The site treated here asks a small helical protein to satisfy several kinds of chemistry at once. One patch is built of small and polar side chains, another is aromatic and oily, and acidic and basic groups lie close by, so a binder must fill shallow space without burying charge or polarity unpaired. The target is aminoglycoside N(6')-acetyltransferase type 1 from Streptococcus, an enzyme that inactivates aminoglycoside antibiotics by acetylating them. The binder is a minibinder of 78 residues. Both the structures and the outcomes below were computed, from predicted complexes judged at their interface; nothing was measured.

Target sequence: MKKERGRRAINCEIRFVESAEEFQGILEVFREVFDWEKPDFPDSSYLANVLGNPHFLVFVAKAEGKIIGGLTAYIFPSYQTRKSSIFIYDLGVATNFQRQGIGKSLIDKLLDYAKNHQIQDIFVDTELEDNEDALAFYQKTGFDSQAKVVQYTYDC

Starting binder sequence: MDEMFEYQLRIIRDQIKLGIKEGDEEAFGNAQRSLLHLVSELENIVDKEKFKTMVEQAKTLEDLLKIVDKIEEEAKKQ

Co-folded model of the target and the binder:
Amino acid sequence: MKKERGRRAINCEIRFVESAEEFQGILEVFREVFDWEKPDFPDSSYLANVLGNPHFLVFVAKAEGKIIGGLTAYIFPSYQTRKSSIFIYDLGVATNFQRQGIGKSLIDKLLDYAKNHQIQDIFVDTELEDNEDALAFYQKTGFDSQAKVVQYTYDC
Amino acid sequence: MDEMFEYQLRIIRDQIKLGIKEGDEEAFGNAQRSLLHLVSELENIVDKEKFKTMVEQAKTLEDLLKIVDKIEEEAKKQ
């Protein structure tokens, strides 16, 4: 008996999250996809406060009543122009639902948001090493340009 | 209502309800700030100054929840 979860032709809903509970579901997908060590995620009241930030956007992907992916992004209002930039922070789709266009659908939802809100650009960072799947995804998605950066970090 | 406004209102409602349920002492201040920000962006949907005053005068999470309900009601009349 062969079972496939999350076929492309089935109902896949892409929208803003509706609650901290849904956001928790997205974080569980991210933990698995990004292979995060089992962190103690903040409680739901804290996450609700994070979601209350108007410059923090979260989209959910659901199929068959199950959360299968998400996209988190920050809006950076510019002090140089009246247009903002959007930084895609995390984008993930559950492994058994990957390569079915869901990641692109999440980005397309963000692009649709940007068309209606004074947004100059959308950018995302990803690792260069041991990251072939993400790099191939972003190259295929049709971003207009790319650049290499170095991140310097102070521990506080 | 536009999609971003509906999103923000829904999230603030969730923030308030969780604060009540869990007895979170910081939830009132956090929710009040979130709701004041939302009200500051009201331009053609609801009466901005009326709701700003209501949010500023609120004392409890229950007060804020009633204000969220009223904002949603007035937005639906548009």
């Amino acid at each position: 008996m062969k079972k496939e979860r999350g076929r492309r032709a089935i109902n896949c809903e892409i929208r803003f999250v509706e609650s901290a509970e849904e956001f928790q579901g997205i974080l569980e997908v991210f933990r698995e996809v990004f292979d995060w060590e089992k962190p103690d995620f903040p409680d739901s009241s804290y996450l609700a406060n994070v979601l209350g930030n108007p410059h923090f956007l979260v989209f959910v992907a659901k199929a068959e009543g199950k959360i299968i992916g998400g996209l988190t992004a920050y809006i950076f209002p510019s002090y140089q122009t009246r247009k903002s930039s959007i930084f895609i922070y995390d984008l993930g789709v559950a492994t058994n639902f990957q390569r079915q266009g869901i990641g692109k659908s999440l980005i397309d939802k963000l692009l649709d948001y940007a068309k209606n809100h004074q947004i100059q650009d959308i950018f995302v960072d990803t690792e260069l090493e041991d990251n072939e799947d993400a790099l191939a995804f972003y190259q295929k998605t049709g971003f207009d340009s790319q650049a290499k950066v170095v991140q310097y970090t102070y521990d506080c | 209502m536009d999609e971003m406004f509906e999103y923000q209102l829904r999230i603030i409602r969730d923030q308030i309800k969780l604060g009540i349920k869990e007895g979170d002492e910081e939830a009132f201040g956090n929710a009040q700030r979130s709701l004041l920000h939302l009200v500051s962006e009201l331009e053609n949907i609801v009466d901005k100054e009326k709701f700003k005053t209501m949010v500023e005068q609120a004392k409890t999470l229950e007060d804020l929840l009633k204000i969220v309900d009223k904002i949603e009601e007035e937005a639906k009349k548009q």

On the target, the small and polar patch is a helical stretch containing Ser44, Ser45, Ala48, Asn49 and Gly52, with Asp43 beside it. Pro54 and His55 follow in a loop. The oilier region includes Phe16, Val17, Leu57 and Tyr113, with Glu18, Lys109 and His117 supplying charge or polarity. The starting binder could not be placed on this surface with confidence, so its contacts were unknown. Each trial below was compared with the parent sequence, meaning the best design up to that point.

### Trial 1: Met4→Gln/Gln15→Met

Both replacements lay in the binder's first helix: Met4→Gln exchanged an oily side chain for a polar one, and Gln15→Met did the reverse. The double mutant was a poorer predicted binder, and the parent sequence stayed as it was. Neither the old nor the new complex gave a trustworthy arrangement, so no contact can explain the result, and the two effects cannot be separated.

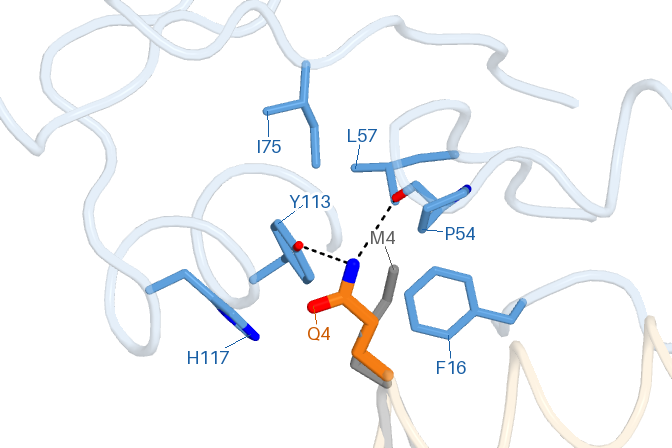
Met4→Gln, with the old side chain in gray, the new one in orange and the target's Phe16, Pro54, Leu57, Ile75, Tyr113 and His117 in blue. These views use one predicted model apiece and draw its polar contacts as dashes; the discussion ignores those that don't recur across predictions.

### Trial 2: Met4→Tyr/Leu18→Val

Again both positions were in helix 1. This pair was predicted to bind more tightly than the parent sequence and replaced it. A confident interface now appeared. Tyr4 lay against the target's Tyr113 and His117 and hydrogen-bonded to the backbone of Pro54, while Val18 rested on Ser44, Ser45 and Ala48. Tyrosine probably suited its mixed surroundings because it is both aromatic and able to hydrogen-bond. With no earlier contacts for comparison, the gain belongs to the pair.

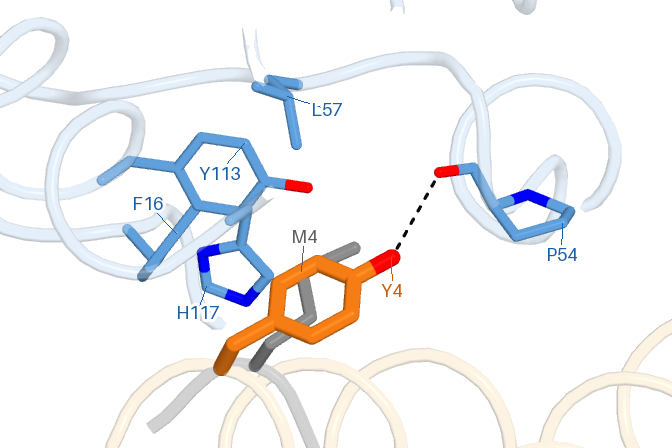
Met4→Tyr, with the target's Phe16, Pro54, Leu57, Tyr113 and His117.

### Trial 3: Asp14→Ser/His37→Met

Asp14 sat in helix 1 and His37 in helix 2. Replacing both was predicted to be severely harmful, and the parent sequence was kept. Before the change, Asp14 touched the target's Ser19 and hydrogen-bonded to the backbone of Ala20, while His37 lay against Pro54. Afterwards the model no longer held a reliable position for either new residue. Serine is shorter than aspartate and uncharged, which may have cost the Ala20 bond, but the share due to Met37 is unknown.

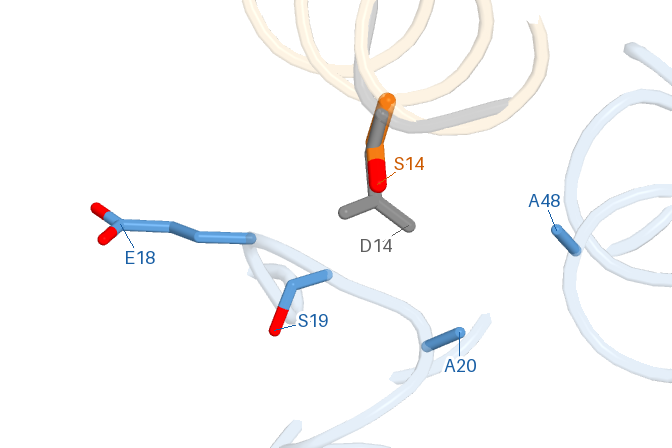
Asp14→Ser, with the target's Glu18, Ser19, Ala20 and Ala48.

### Trial 4: Gln8→Asn/Glu22→Lys

These two helix 1 replacements together underperformed badly in silico, and neither was carried forward. In the parent sequence, Gln8 made only marginal contact with the target's Gly52 and Pro54, and Glu22 lay against Ser45. The new complex had no dependable arrangement, so what Asn8 and Lys22 did is not known. Lys22 reversed a charge and Asn8 shortened a side chain; either change could plausibly have contributed.

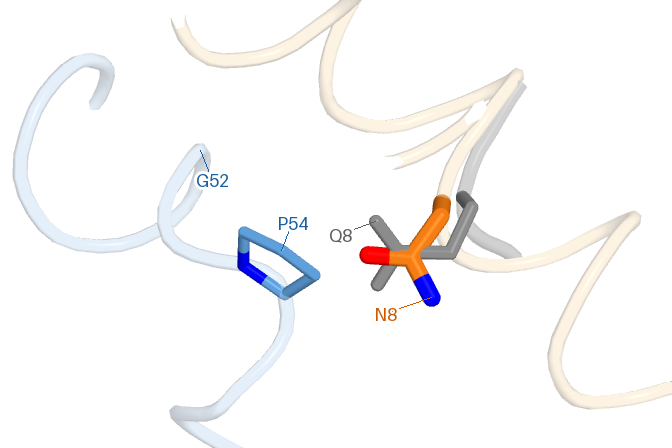
Gln8→Asn, with the target's Gly52 and Pro54.

### Trial 5: Gln8→Arg

This single replacement made a better predicted binder and became part of the parent sequence. Where Gln8 had only grazed Gly52 and Pro54, Arg8 settled firmly against Pro54. Elsewhere, Glu22 gained a hydrogen bond to the backbone of Ser45, although it also came near the like-charged Asp43, and Asn30 lost its hydrogen bond to Asn49. The likeliest reason for the net gain is arginine's greater length, which lets it cover more of the proline.

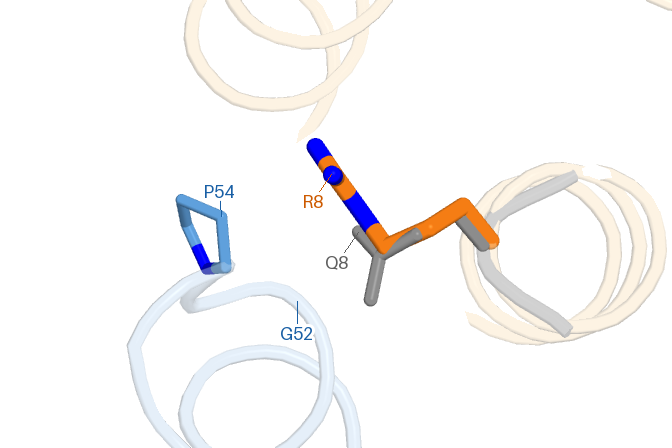
Gln8→Arg, with the target's Gly52 and Pro54.

### Trial 6: Gln15→Met/Phe28→Leu

Position 15 faced the target from helix 1, whereas position 28, in helix 2, had no lasting contact with it. With both replaced, the modelled interaction got stronger, and the pair was carried forward. Gln15 had touched Ala48 and hydrogen-bonded to Asn49; Met15 gave up that bond but covered Ala48 and Gly52. Asn30 regained its hydrogen bond to Asn49, and Ser34 came to rest on Gly52. An oily, flexible methionine probably fits this small-residue surface well, though Leu28 may have helped indirectly.

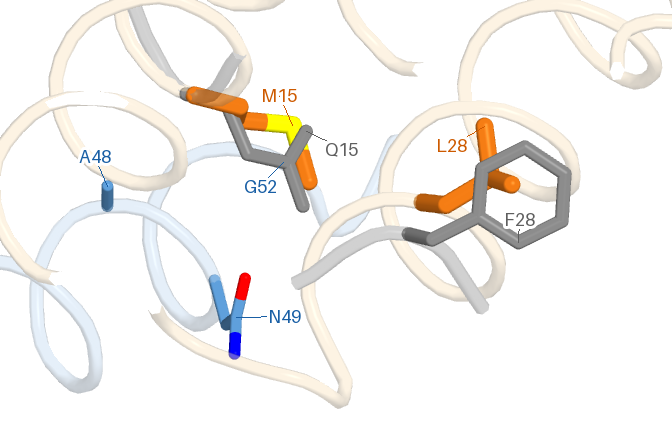
Gln15→Met and Phe28→Leu, with the target's Ala48, Asn49 and Gly52.

### Trial 7: Ile11→Leu/Met15→Ala/Asp24→Ser

Two helix 1 positions and one loop position changed here, and the triple mutant was predicted to bind far more weakly; the parent sequence stood. Leu11 kept Ile11's contacts with Val17, Glu18 and Leu51. Ala15 still touched Ala48 but lost Gly52, and Ser24 kept the hydrogen bond to Ser45 but not the closer packing. Tyr7 gained hydrogen bonds to the backbones of Phe56 and Val58, yet Tyr4 left Phe16 and Ser34 lost both its packing on Gly52 and its hydrogen bond to that residue's backbone. Alanine's small size may account for part of the loss.

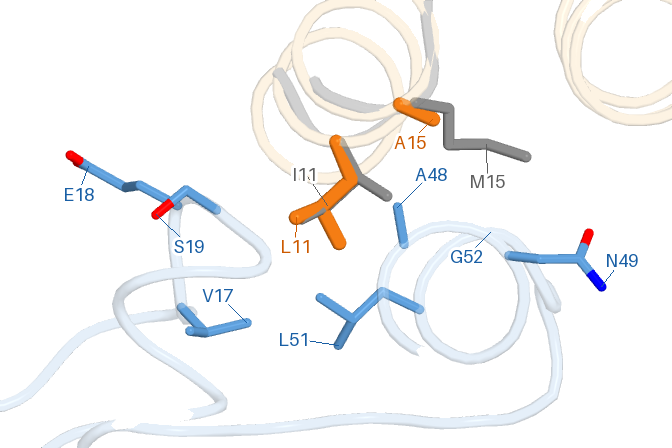
Ile11→Leu and Met15→Ala, with the target's Val17, Glu18, Ser19, Ala48, Asn49, Leu51 and Gly52.

### Trial 8: Tyr4→Met/Arg8→Gln

Returning these two helix 1 positions to their starting residues was predicted to be very harmful, and the parent sequence was retained. Tyr4 had been in contact with Phe16 and Tyr113 and hydrogen-bonded to the backbone of Pro54. Met4 reached Leu57 and Tyr113 but lost the bond, which its side chain could not be expected to replace. Gln8 kept only a faint touch on Pro54. Ile11 also lost Val17, and Ser34 lost Gly52. The trial does not divide the blame between the two positions.

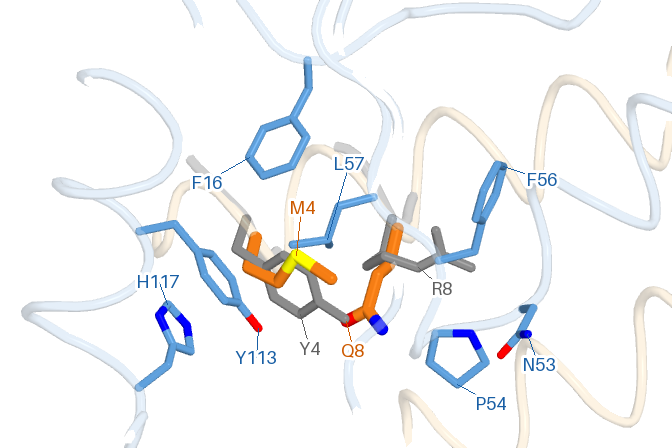
Tyr4→Met and Arg8→Gln, with the target's Phe16, Asn53, Pro54, Phe56, Leu57, Tyr113 and His117.

### Trial 9: Asp14→His/Asp24→Tyr

One aspartate in helix 1 and another in the following loop gave way to aromatic residues. The result was a much poorer predicted binder, and neither replacement was kept. His14 preserved the contact with Ser19 and the hydrogen bond to the backbone of Ala20, and even added packing on Ala20. Tyr24 stayed against Ser45 but lost its hydrogen bond. Val18 also lost Ser44, and Ser34 lost Gly52. The missing Ser45 bond may have mattered, but the contacts do not fully explain so large a drop.

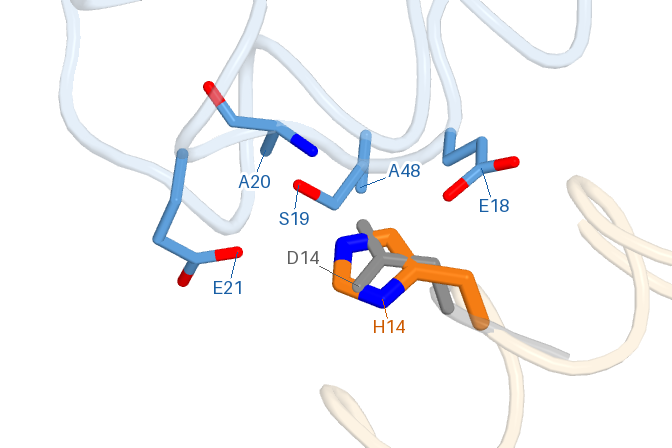
Asp14→His, with the target's Glu18, Ser19, Ala20, Glu21 and Ala48.

### Trial 10: Val18→Met/Asp24→Glu

This pair, in helix 1 and the adjoining loop, underperformed the parent sequence by a wide margin in silico and was dropped. Met18 touched the same Ser44 and Ser45 as Val18 had. Glu24 likewise kept both the packing and the hydrogen bond to Ser45, but its longer side chain brought a negative charge close to the target's Asp43. Repulsion between the two acids is a plausible cause, although the effect of Met18 was not tested separately.

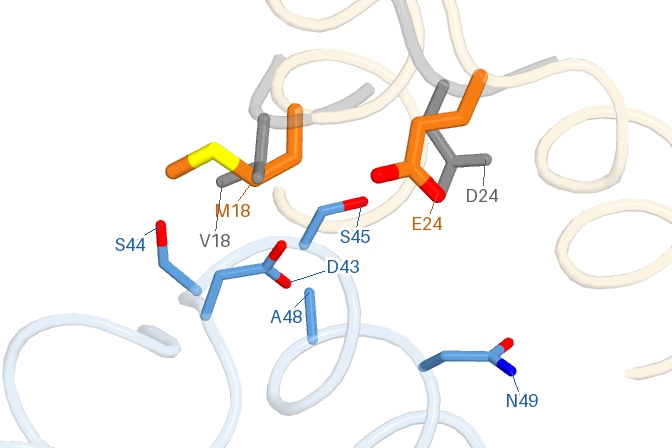
Val18→Met and Asp24→Glu, with the target's Asp43, Ser44, Ser45, Ala48 and Asn49.

### Trial 11: Met15→Leu/Asn30→Ser

With helix 1 and helix 2 each changed once, the modelled interaction got weaker, and the parent sequence was unchanged. Leu15 stayed on Ala48 but no longer reached Gly52. Ser30 kept the hydrogen bond to Asn49 but lost the packing that Asn30 had made there, and Asp24 lost its packing on Ser45. Both new side chains are shorter than the old ones, which probably left the surface less well covered.

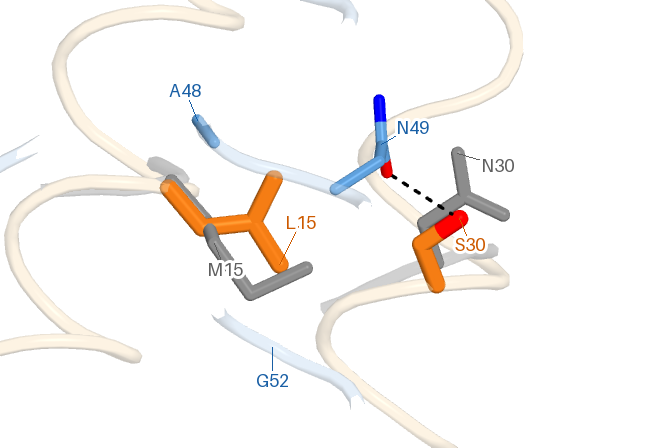
Met15→Leu and Asn30→Ser, with the target's Ala48, Asn49 and Gly52.

### Trial 12: His37→Tyr/Leu65→Lys

Position 37 was at the interface in helix 2; position 65, in helix 4, was away from it. Together the replacements gave a better predicted binder, and both entered the parent sequence. His37 had touched only Pro54. Tyr37 kept that contact and added packing and a hydrogen bond with His55. The larger aromatic ring with its hydroxyl offers a reasonable explanation, but Lys65, which touched nothing on the target, could have contributed in a way the contacts do not show.

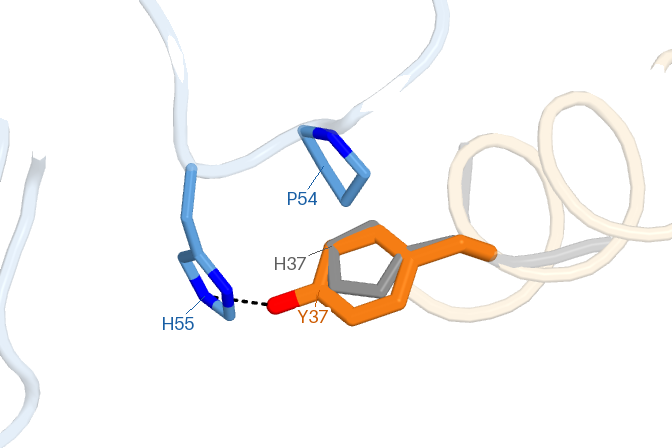
His37→Tyr, with the target's Pro54 and His55.

### Trial 13: Leu9→Phe/Val39→Ala

Neither position, one in helix 1 and one in helix 2, met the target before or after replacement. The pair was predicted to be essentially harmless, scoring about level with the parent sequence, which was not updated. That agrees with the absence of contacts, though small opposing effects could have cancelled.

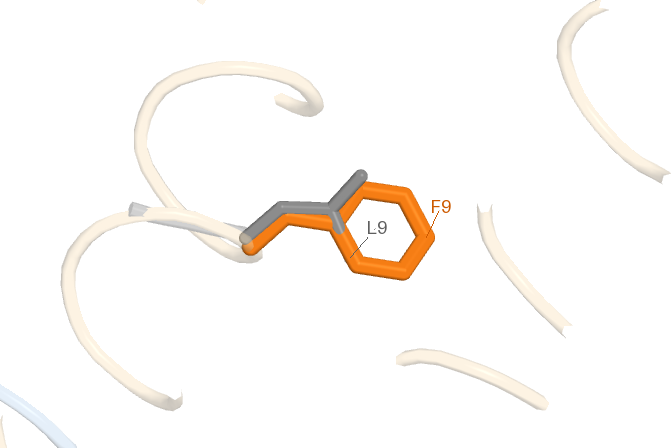
Leu9→Phe, with no target residue close enough to be drawn.

### Trial 14: Arg8→Gln

Tested alone in helix 1, this replacement was predicted to weaken binding greatly, and Arg8 was retained. Arg8 had lain against Pro54; Gln8 merely skimmed Leu51, Gly52, Asn53 and Pro54. Tyr4 gained Leu57 but lost Phe16, Ile11 lost Val17, and Asn30 lost its hydrogen bond to Asn49. Because nothing else was changed, the loss can be assigned to position 8, probably because the shorter glutamine covers the proline poorly.

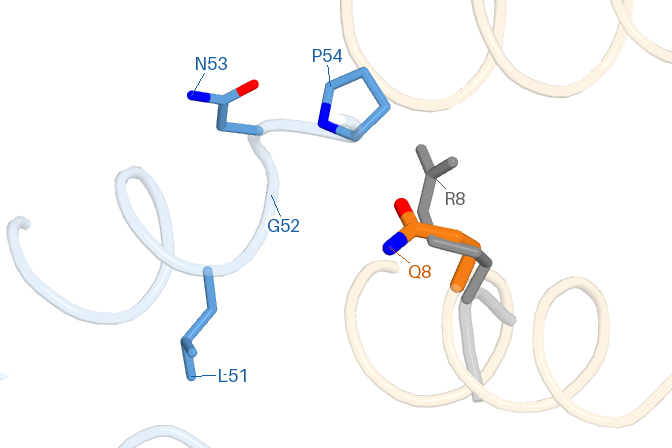
Arg8→Gln, with the target's Leu51, Gly52, Asn53 and Pro54.

### Trial 15: Leu9→Phe/Arg10→Ile/Val46→Pro

Two neighbours in helix 1 and one loop residue were replaced. The triple mutant outperformed the parent sequence in silico and took its place. Arg10 had packed on Glu18 and formed a salt bridge with it; Ile10 kept the packing but not the salt bridge. Phe9 and Pro46 had no lasting target contact. Asp2 gained a hydrogen bond to His117, and Tyr4 gained Leu57. These gains may have outweighed the lost salt bridge, but the contacts do not reveal which replacement produced them.

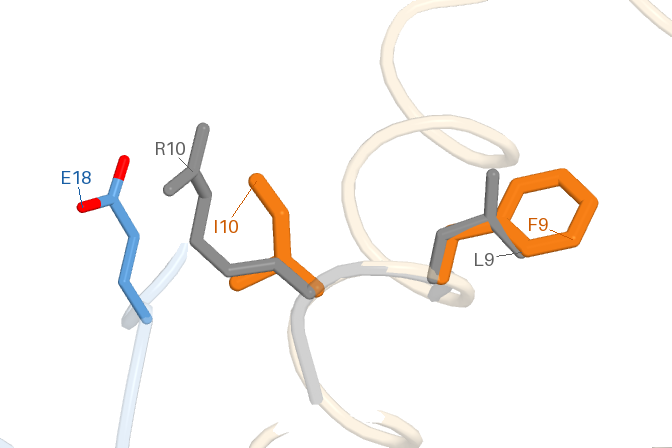
Arg10→Ile and Leu9→Phe, with the target's Glu18.

### Trial 16: Arg8→Phe/Met15→Trp

Both helix 1 positions received large aromatic residues, and the outcome was a far poorer predicted binder, so the parent sequence remained. Phe8 lost Pro54 and only brushed Gly52. Trp15 kept Ala48 and Gly52 and added Asn49, yet Ser34 lost its packing on Gly52. The loss of arginine's cover over Pro54 is a likely contributor; whether Trp15 helped or hurt cannot be told.

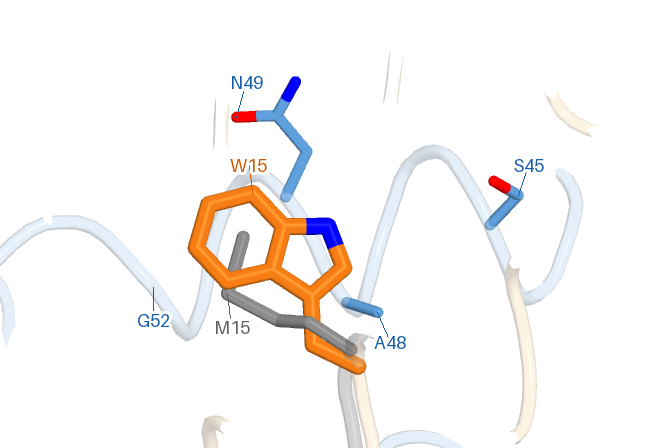
Met15→Trp, with the target's Ser45, Ala48, Asn49 and Gly52.

### Trial 17: Ile11→Val/Met15→Gln/Tyr37→Arg

Two positions in helix 1 and one in helix 2 were changed, and the combination was predicted to bind more weakly than the parent sequence, which was kept. Val11 held Leu51 but lost Val17 and Glu18. Gln15 exchanged Gly52 for packing and a hydrogen bond with Asn49. Arg37 stayed on Pro54 without the hydrogen bond to His55. Hydrogen bonds from Asp2 to His117 and from Asn30 to Asn49 also disappeared. Valine's smaller side chain may explain part of this, but the three effects remain entangled.

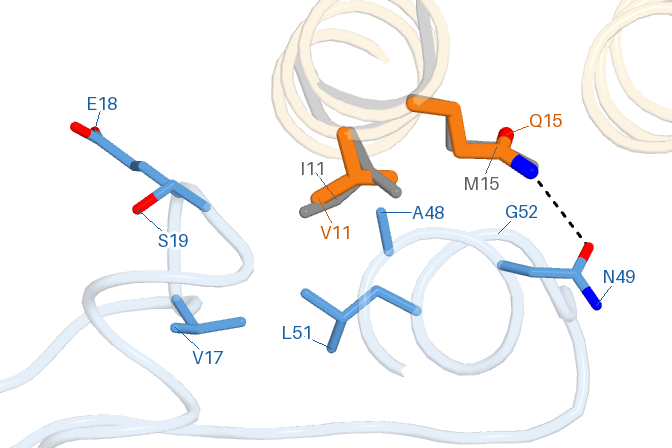
Ile11→Val and Met15→Gln, with the target's Val17, Glu18, Ser19, Ala48, Asn49, Leu51 and Gly52.

### The best design and what the site favors

The best design was the one produced in Trial 15, and it was a far better predicted binder than the starting sequence.

Final binder sequence: MDEYFEYRFIIIRDMIKVGIKEGDEEALGNAQRSLLYLVSELENIPDKEKFKTMVEQAKTLEDLKKIVDKIEEEAKKQ

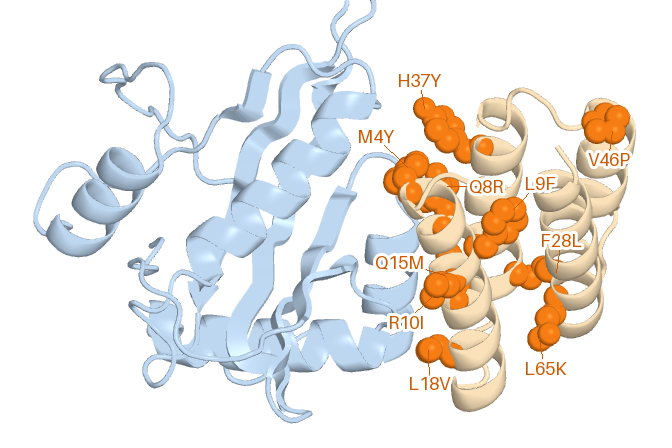
The whole final complex, with the target in pale blue, the binder in pale orange and the side chains that differ from the start as orange spheres.

The predictions favor a binder whose first helix carries most of the interface. The clearest lesson concerns position 8, where single replacements were tested in both directions: a long arginine over the target's Pro54 was favored, and glutamine was not. Position 4 appears to want an aromatic residue that can also hydrogen-bond, since tyrosine met Phe16, Leu57, Tyr113 and His117 while bonding to the backbone of Pro54. At position 15, methionine over Ala48 and Gly52 was the favored choice; alanine, leucine, glutamine and tryptophan all appeared in weaker combinations, though never alone.

Around this core, Ile11 covered Val17, Glu18 and Leu51, and a compact valine at position 18 suited the serine-rich patch. Asp14 and Asp24 are best left in place, because every combination that replaced either was much poorer. Asn30 and Ser34 served Asn49 and Gly52 from helix 2, where tyrosine at position 37 was favored for reaching both Pro54 and His55.

The predictions advise against short or weakly covering side chains over Pro54, and against giving up the hydrogen bonds to Ser45 and the Ala20 backbone. Extending an acid toward Asp43 also looks risky, though Glu22 came near it without evident harm. Apart from position 8, these preferences rest on replacements made together and should be held with corresponding caution.